# Reshaping a minibinder against a GCN5-related N-acetyltransferase

A phenylalanine on a loop, right beside two acidic residues, marked this site on a GCN5-related N-acetyltransferase from Pseudomonadota.

Target sequence: MCYSHSVHIVSWEDEALTLRAIRTEVFINEQQVPEAMEWDEFDAISTHVLARNFDGLPVGTARLLPDGHIGRMAVLKEWRGNGYGSAMLQKILEELNSRHKQIVMLNAQTSAVKFYEKFGFKVSGEEFRETGIPHVKMILFLKRN

The starting design, a helical minibinder of 63 residues: MTEEEKAGFRPALRVIAQKIKTQYFGGNIKGARDTFKEKSRRANRYSNELLALFLQVLAEVMA

Folding the sequences together gives this model.
Amino acid sequence: MCYSHSVHIVSWEDEALTLRAIRTEVFINEQQVPEAMEWDEFDAISTHVLARNFDGLPVGTARLLPDGHIGRMAVLKEWRGNGYGSAMLQKILEELNSRHKQIVMLNAQTSAVKFYEKFGFKVSGEEFRETGIPHVKMILFLKRN
Amino acid sequence: MTEEEKAGFRPALRVIAQKIKTQYFGGNIKGARDTFKEKSRRANRYSNELLALFLQVLAEVMA
């Protein structure tokens, strides 16, 4: 099963309803993030990725800000553990490498630290709370100059 | 940040600045700075460089 072909770079303009649906389910319904904290003015100007299953059902998304910060990584609960998160992250890192970005940063929920460590991210700094959930900054140095 | 990265942020920063302008008219730069820092933390995107760009955009909106 090749998940790399199931992940596409999309714009907010073209896919906002689909992206909102995934993030609503994962962050608002499941994780209880307040609605006012989930949506921000950066969505419209960000690069997004969208993962679809074999039937074309949207199952995951992530957000890439103009300077390369990664956030809003989400996979629908019933589709976790099938490689969609990894495929999305790999797609994003390929995009950042094509932009010649050397330093990649994100704020990970502490429960997701081991996931990002598999890709070479390292914890940088101390825990902090955001939306009531503990987070930690993580940094990856991309090997290509 | 590169100039292309800054340009990518500017439309969102303009929307934020316009919202803050109505609350902080009269040159309350400290208040505007503090509000932007909070929005940036919620977006996982605070940096001194992004703040400087925001303040430039705010000055353009206030003029």
């Amino acid at each position: 099963m090749c998940y790399s072909h199931s992940v596409h770079i999309v714009s907010w303009e073209d896919e906002a309803l689909t992206l909102r649906a995934i993030r609503t389910e994962v962050f608002i319904n499941e994780q209880q993030v307040p609605e006012a904290m989930e949506w921000d003015e950066f969505d419209a100007i960000s690069t997004h990725v969208l993962a679809r299953n074999f039937d074309g059902l949207p199952v995951g998304t992530a957000r890439l800000l103009p300077d390369g910060h990664i956030g809003r990584m989400a996979v629908l609960k019933e589709w976790r553990g099938n490689g969609y998160g990894s495929a999305m992250l790999q797609k994003i890192l390929e995009e950042l490498n094509s932009r010649h970005k050397q330093i990649v940063m994100l704020n990970a929920q502490t429960s997701a630290v081991k996931f990002y460590e598999k890709f070479g991210f390292k914890v940088s700094g101390e825990e902090f709370r955001e939306t009531g959930i503990p987070h930690v900054k993580m940094i990856l140095f991309l090997k290509r100059n | 940040m590169t100039e292309e990265e800054k340009a990518g942020f500017r439309p969102a920063l303009r929307v934020i600045a316009q919202k803050i302008k109505t609350q902080y008219f009269g040159g309350n730069i400290k208040g505007a700075r503090d509000t932007f820092k909070e929005k940036s933390r919620r977006a996982n995107r605070y940096s001194n460089e992004l703040l400087a760009l925001f303040l430039q955009v705010l000055a353009e909106v206030m003029a």

Every structure below, and every gain, loss or lack of effect, was estimated by computation rather than measured.

In the starting model, that phenylalanine, target F42, lay against binder F9, A12, L13 and I16 of helix 1 and A43 of helix 2. Around it, binder K19 and K39 formed salt bridges to target E41, and binder E5 paired with target K101. Each binder mutant was made from the baseline, the best design so far, and compared with it.

## E5→L/F9→S/K39→I/R41→L

Predicted binding was far weaker with E5→L/F9→S/K39→I/R41→L, and no reliable pose emerged. The mutant gave up the charges that paired with target K101 and E41, along with the ring that lay against target F42, P66 and D67. Any of these losses could have contributed.

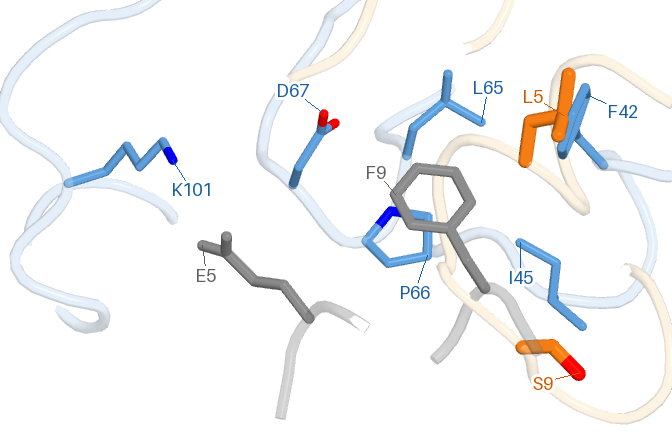
F9→S and E5→L laid onto the earlier pose, with old side chains gray, new ones orange, and target residues, including F42, D67 and K101, blue. Throughout, dashed lines are the polar contacts of just the one model drawn; some don't hold up in repeat predictions, and the text doesn't count them.

## A12→H

The single change A12→H ranked far lower. The alanine had been tucked against target E41, F42 and I45, where an imidazole probably had no room, and the binder could no longer be placed with confidence.

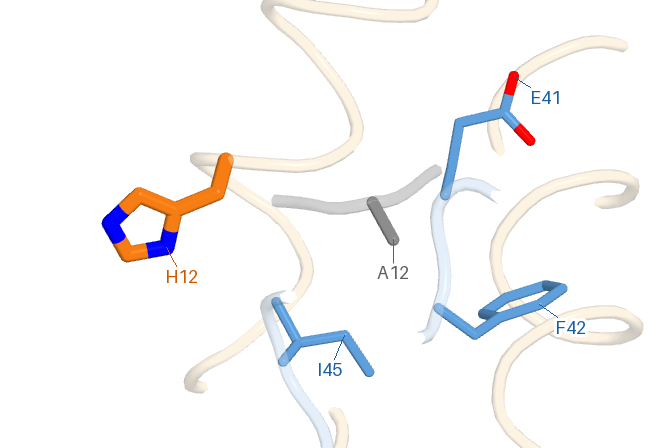
A12→H laid onto the earlier pose beside target E41, F42 and I45.

## F9→Y

With F9→Y the modelled interface improved, and this mutant became the baseline. The ring kept its contacts with target F42, P66 and D67, and the tyrosine added a hydrogen bond to D67. A hydroxyl plausibly suited this boundary between nonpolar and acidic surface, outweighing the loss of a hydrogen bond from binder N44 to target N107.

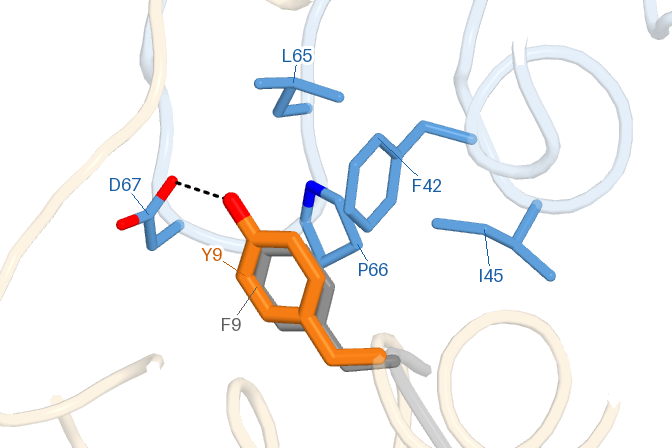
F9→Y with target F42, I45, L65, P66 and D67.

## N44→Q

N44→Q was predicted to be severely damaging and left no dependable pose. The asparagine had made backbone hydrogen bonds with target H69 and N107. Glutamine could in principle do the same, so the shorter side chain may have supported the local conformation.

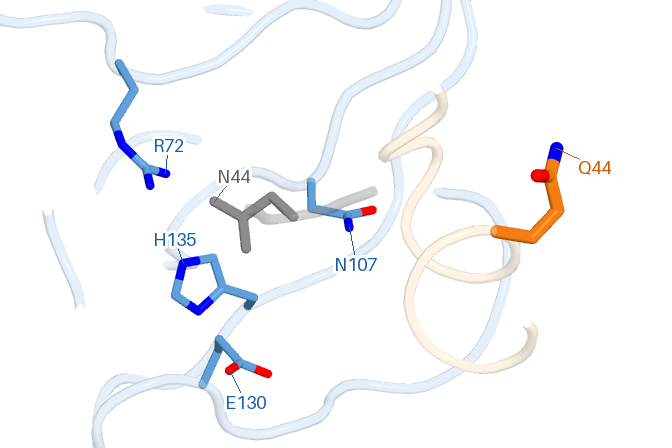
N44→Q superposed on the earlier pose near target R72, N107, E130 and H135.

## E5→D/K37→E/R42→P/A63→Q

The modelled interface deteriorated with E5→D/K37→E/R42→P/A63→Q. Binder D5 kept the salt bridge to target K101, and positions 37 and 63 made no lasting contact. Proline exchanged packing on target M37 for a backbone hydrogen bond to target R72, while binder R45 lost its salt bridge to target D67. Distortion of helix 2 by proline was a plausible cause, though not isolated.

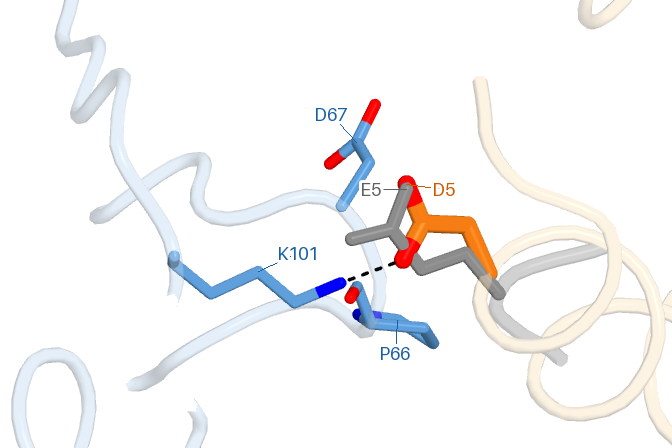
E5→D with target P66, D67 and K101.

## G8→A

G8→A was predicted to be tolerated, and the baseline stayed as it was. Glycine had only grazed target I45 and P66, whereas the new methyl rested on P66. Binder Y9 gained contact with target I45, but binder P11 and E5 drew away from I45 and P66, respectively, perhaps an even trade.

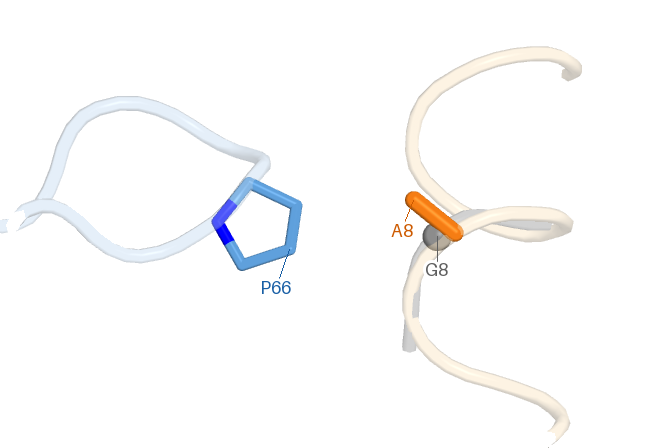
G8→A beside target P66.

## N44→K

Predicted binding became much weaker with N44→K, and the complex was no longer confidently modelled. Both a neutral and a charged replacement had now fared badly, which pointed to asparagine's size or backbone preferences more than to charge.

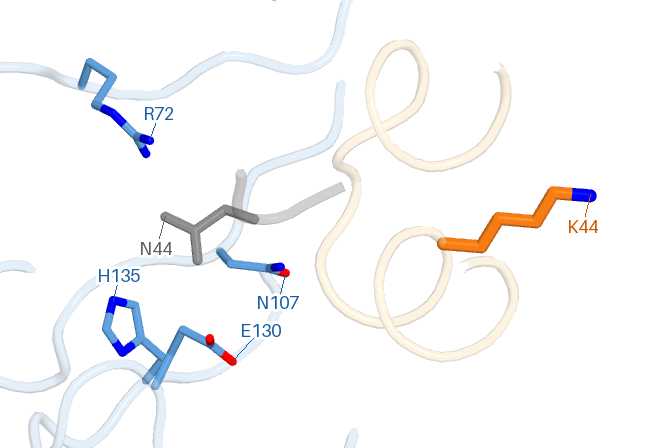
N44→K laid onto the earlier pose near target R72, N107, E130 and H135.

## E38→F

E38→F ranked about level with the baseline and was not kept. Neither side chain at this helix 2 position made a persistent contact with the target.

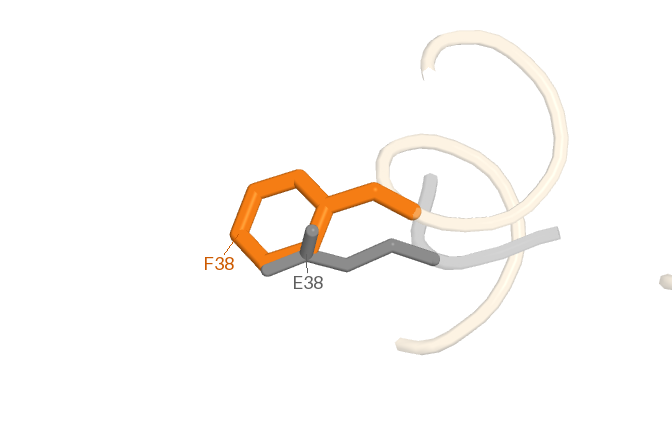
E38→F, with no target residue near enough to draw.

## G8→A/V15→I/E38→F/A43→I

Together, G8→A/V15→I/E38→F/A43→I made predicted binding far stronger and gave the new baseline. The pose shifted, with binder A8 against target P66, I15 against target E41, and F38 now reaching target M37. Binder I43 offered target F42 more hydrocarbon surface than alanine had.

Elsewhere, binder R41 gained a salt bridge to target E130 and binder R42 a hydrogen bond to the backbone of target M37, while binder K19 lost its pairing with target E41. Since G8→A and E38→F had each been neutral alone, the gain probably came from one or both isoleucines, or from the combination.

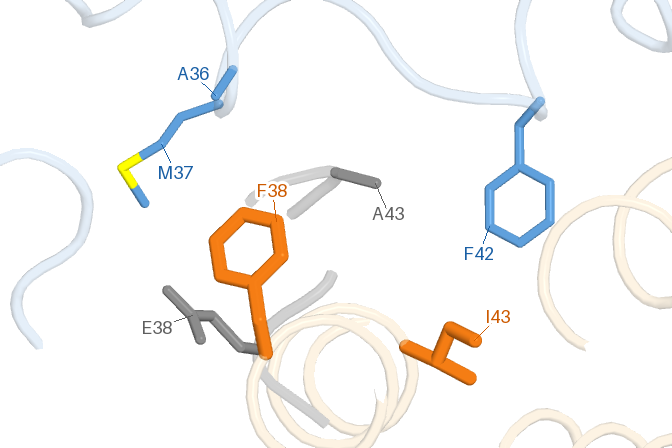
A43→I and E38→F with target A36, M37 and F42, the old binder laid onto the new pose.

## A8→F/I15→H/I43→F/Y46→M

The mutant A8→F/I15→H/I43→F/Y46→M ranked far lower. Binder Y46 had lain against target F42, L65 and H69 and hydrogen-bonded to target R63; methionine lost L65 and R63, though it made a backbone hydrogen bond to H69. Binder H15 scarcely reached target E41. Both new phenylalanines made contact, but their bulk may have pushed helix 1 outward, since binder Y9 and A12 left target I45 and binder L13 left target F42.

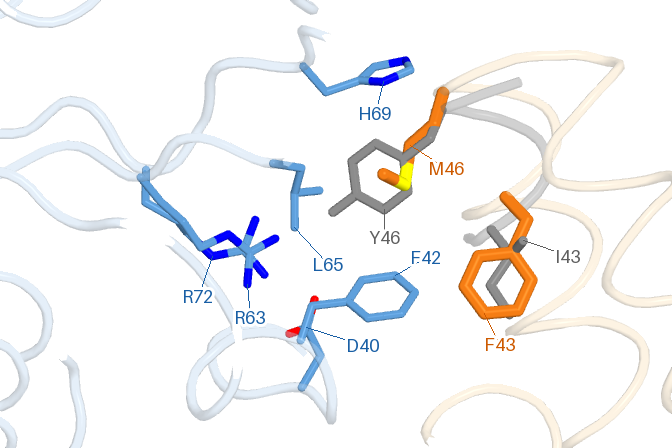
Y46→M and I43→F with target residues including F42, R63, L65 and H69.

## E5→D/A8→G/Q18→R/E49→A

Predicted binding was essentially unchanged by E5→D/A8→G/Q18→R/E49→A, so the baseline stood. Aspartate preserved the salt bridge to target K101, glycine loosened the contact with target P66, and binder positions 18 and 49 remained outside the interface. The methyl of binder A8 appeared dispensable here.

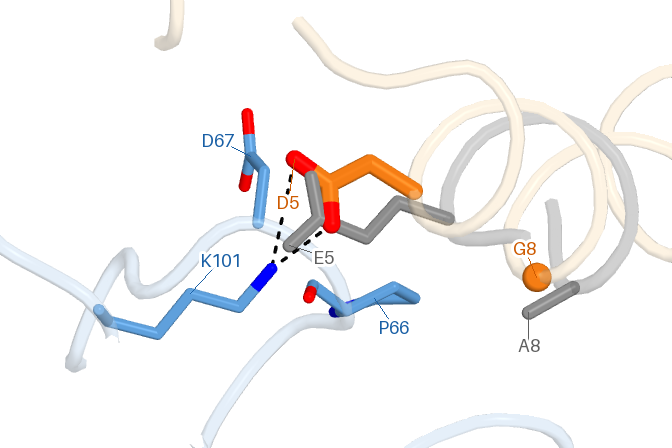
E5→D and A8→G with target P66, D67 and K101.

## A8→L/Y9→N/Y46→E/L50→F

A8→L/Y9→N/Y46→E/L50→F was predicted to be highly damaging, with no trustworthy pose. Both binder tyrosines, and L50 on helix 3, had contacted target F42. Replacing the tyrosine rings with smaller polar groups probably stripped away much of that packing, although crowding at binder positions 8 and 50 was also possible.

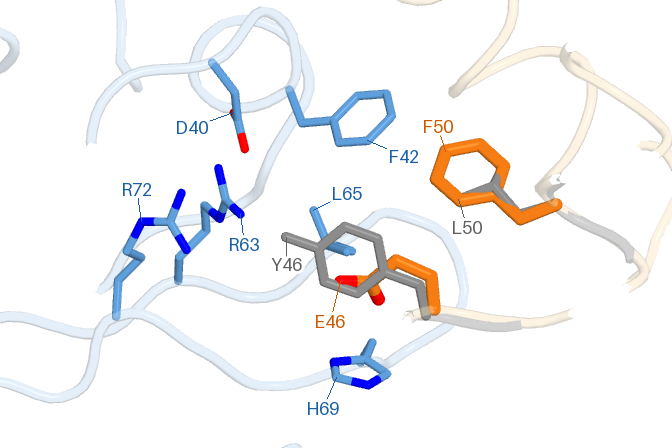
Y46→E and L50→F superposed on the earlier pose near target F42, R63, L65 and H69.

## E5→I/Y9→R/I16→A/Y46→I

With E5→I/Y9→R/I16→A/Y46→I the modelled interface deteriorated sharply, and the binder's placement became uncertain. The tyrosines that had hydrogen-bonded to target D67 and R63 were again removed, this time with the acid facing target K101 and the isoleucine against target E41. The result fitted a need for aromatic rings without proving it.

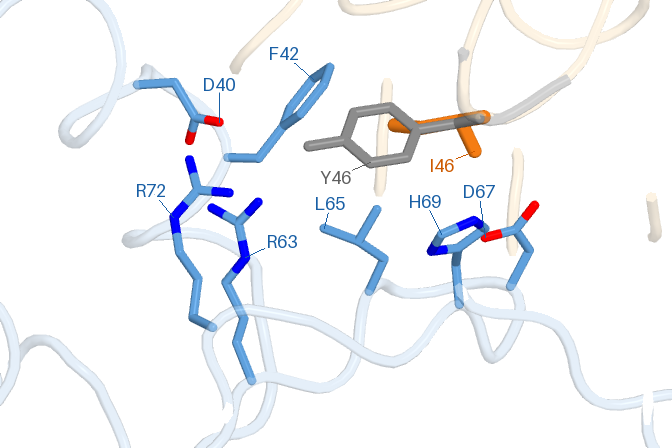
Y46→I laid onto the earlier pose near target F42, R63, L65 and H69.

## F38→Y

F38→Y left predicted binding about the same and was not adopted. Either ring rested on target M37, and the hydroxyl found no evident partner. Binder R42 lost its own packing on M37 at no apparent net cost.

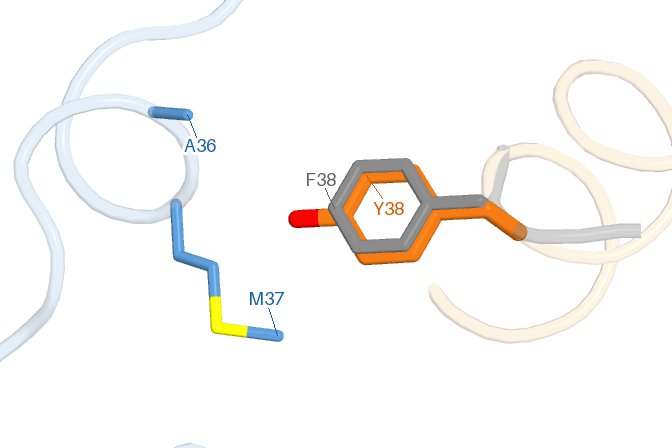
F38→Y beside target A36 and M37.

## Y9→F/I15→V/F38→E/R42→Q

The set Y9→F/I15→V/F38→E/R42→Q was predicted to be tolerated, without displacing the baseline. Binder F9 kept the ring packing but not the hydrogen bond to target D67, and V15 still met target E41. Binder E38 sat near the like charge of target E130, while Q42 lost the salt bridge to E130 and only brushed target M37.

The contacts did not explain why these losses cost so little. Binder I43 remained, however, which made it the likeliest source of the earlier large gain, although it was never tested alone.

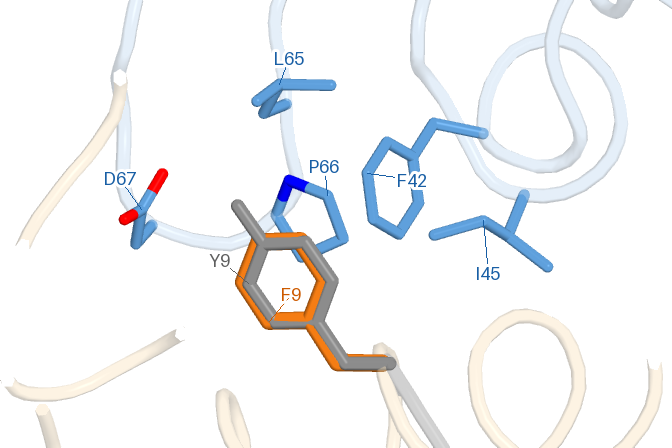
Y9→F with target F42, I45, L65, P66 and D67.

## E5→F/A8→V/K39→Q/R41→M

Predicted binding was much weaker for E5→F/A8→V/K39→Q/R41→M. The salt bridges from binder positions 5, 39 and 41 to target K101, E41 and E130 all disappeared, and binder R42 switched from target E130 to D40. Binder F5 and V8 both lay against target P66, but nonpolar contact apparently could not replace the charge pairs.

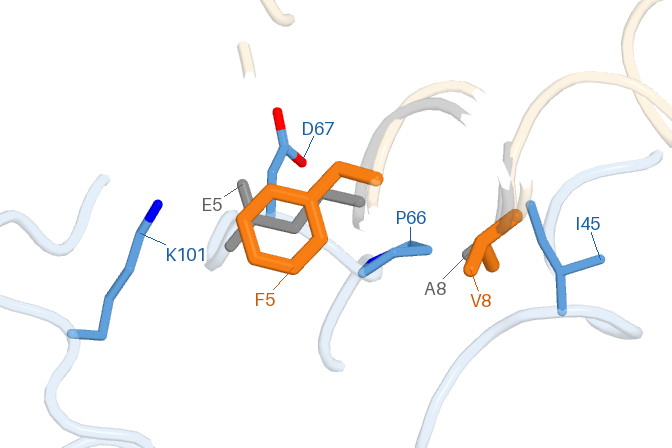
E5→F and A8→V with target I45, P66, D67 and K101.

## R42→K

R42→K ranked alongside the baseline, which was retained. Arginine had hydrogen-bonded to the backbone of target M37 and paired with target E130, whereas lysine only skimmed both. Those interactions may have been worth little, perhaps offset by the nearby positive charge of target R72.

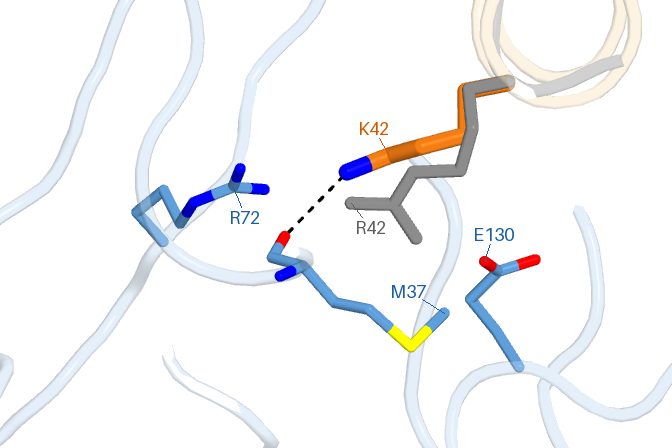
R42→K with target M37, R72 and E130.

## The resulting design

The best design overall carried G8→A/F9→Y/V15→I/E38→F/A43→I. It ranked far higher than the start, and its interface was predicted with confidence.

Final sequence: MTEEEKAAYRPALRIIAQKIKTQYFGGNIKGARDTFKFKSRRINRYSNELLALFLQVLAEVMA

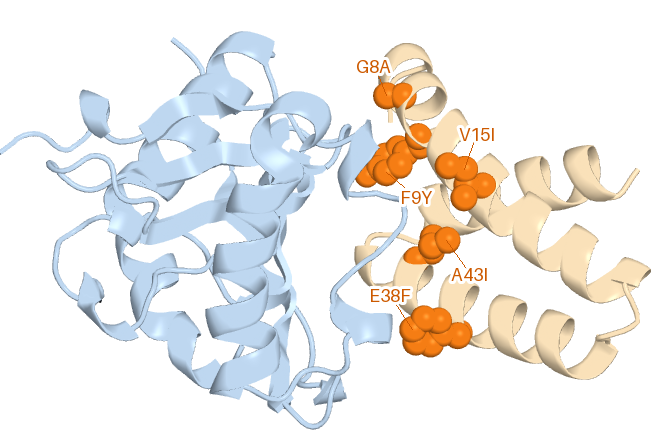
The whole final complex, with the target pale blue, the binder pale orange and side chains that differ from the start as orange spheres.

## What this target wants from a binder

The predictions favored a hydrophobic cradle around target F42, built from binder Y9, A12, L13, I43, Y46 and L50. Position 9 suited an aromatic ring, with tyrosine ahead in the direct comparison, and position 12 suited a small side chain. Isoleucine at 43 and tyrosine at 46 also appeared preferable, though only on the evidence of combined changes.

Around that core, the models favored complementary charges, supported as a group: an acid at binder position 5 for target K101, and basic residues at 39 and 41 for target E41 and E130. They allowed more freedom at binder positions 8 (G or A), 15 (V or I), 38 (F, Y or E) and 42 (R, K or Q).

The predictions argued most directly against histidine at binder position 12 and against replacing binder N44 with glutamine or lysine. Less directly, they disfavored proline in helix 2, large rings at 8 and 43, removing the aromatic rings at both 9 and 46, and trading the surrounding salt bridges for uncharged side chains.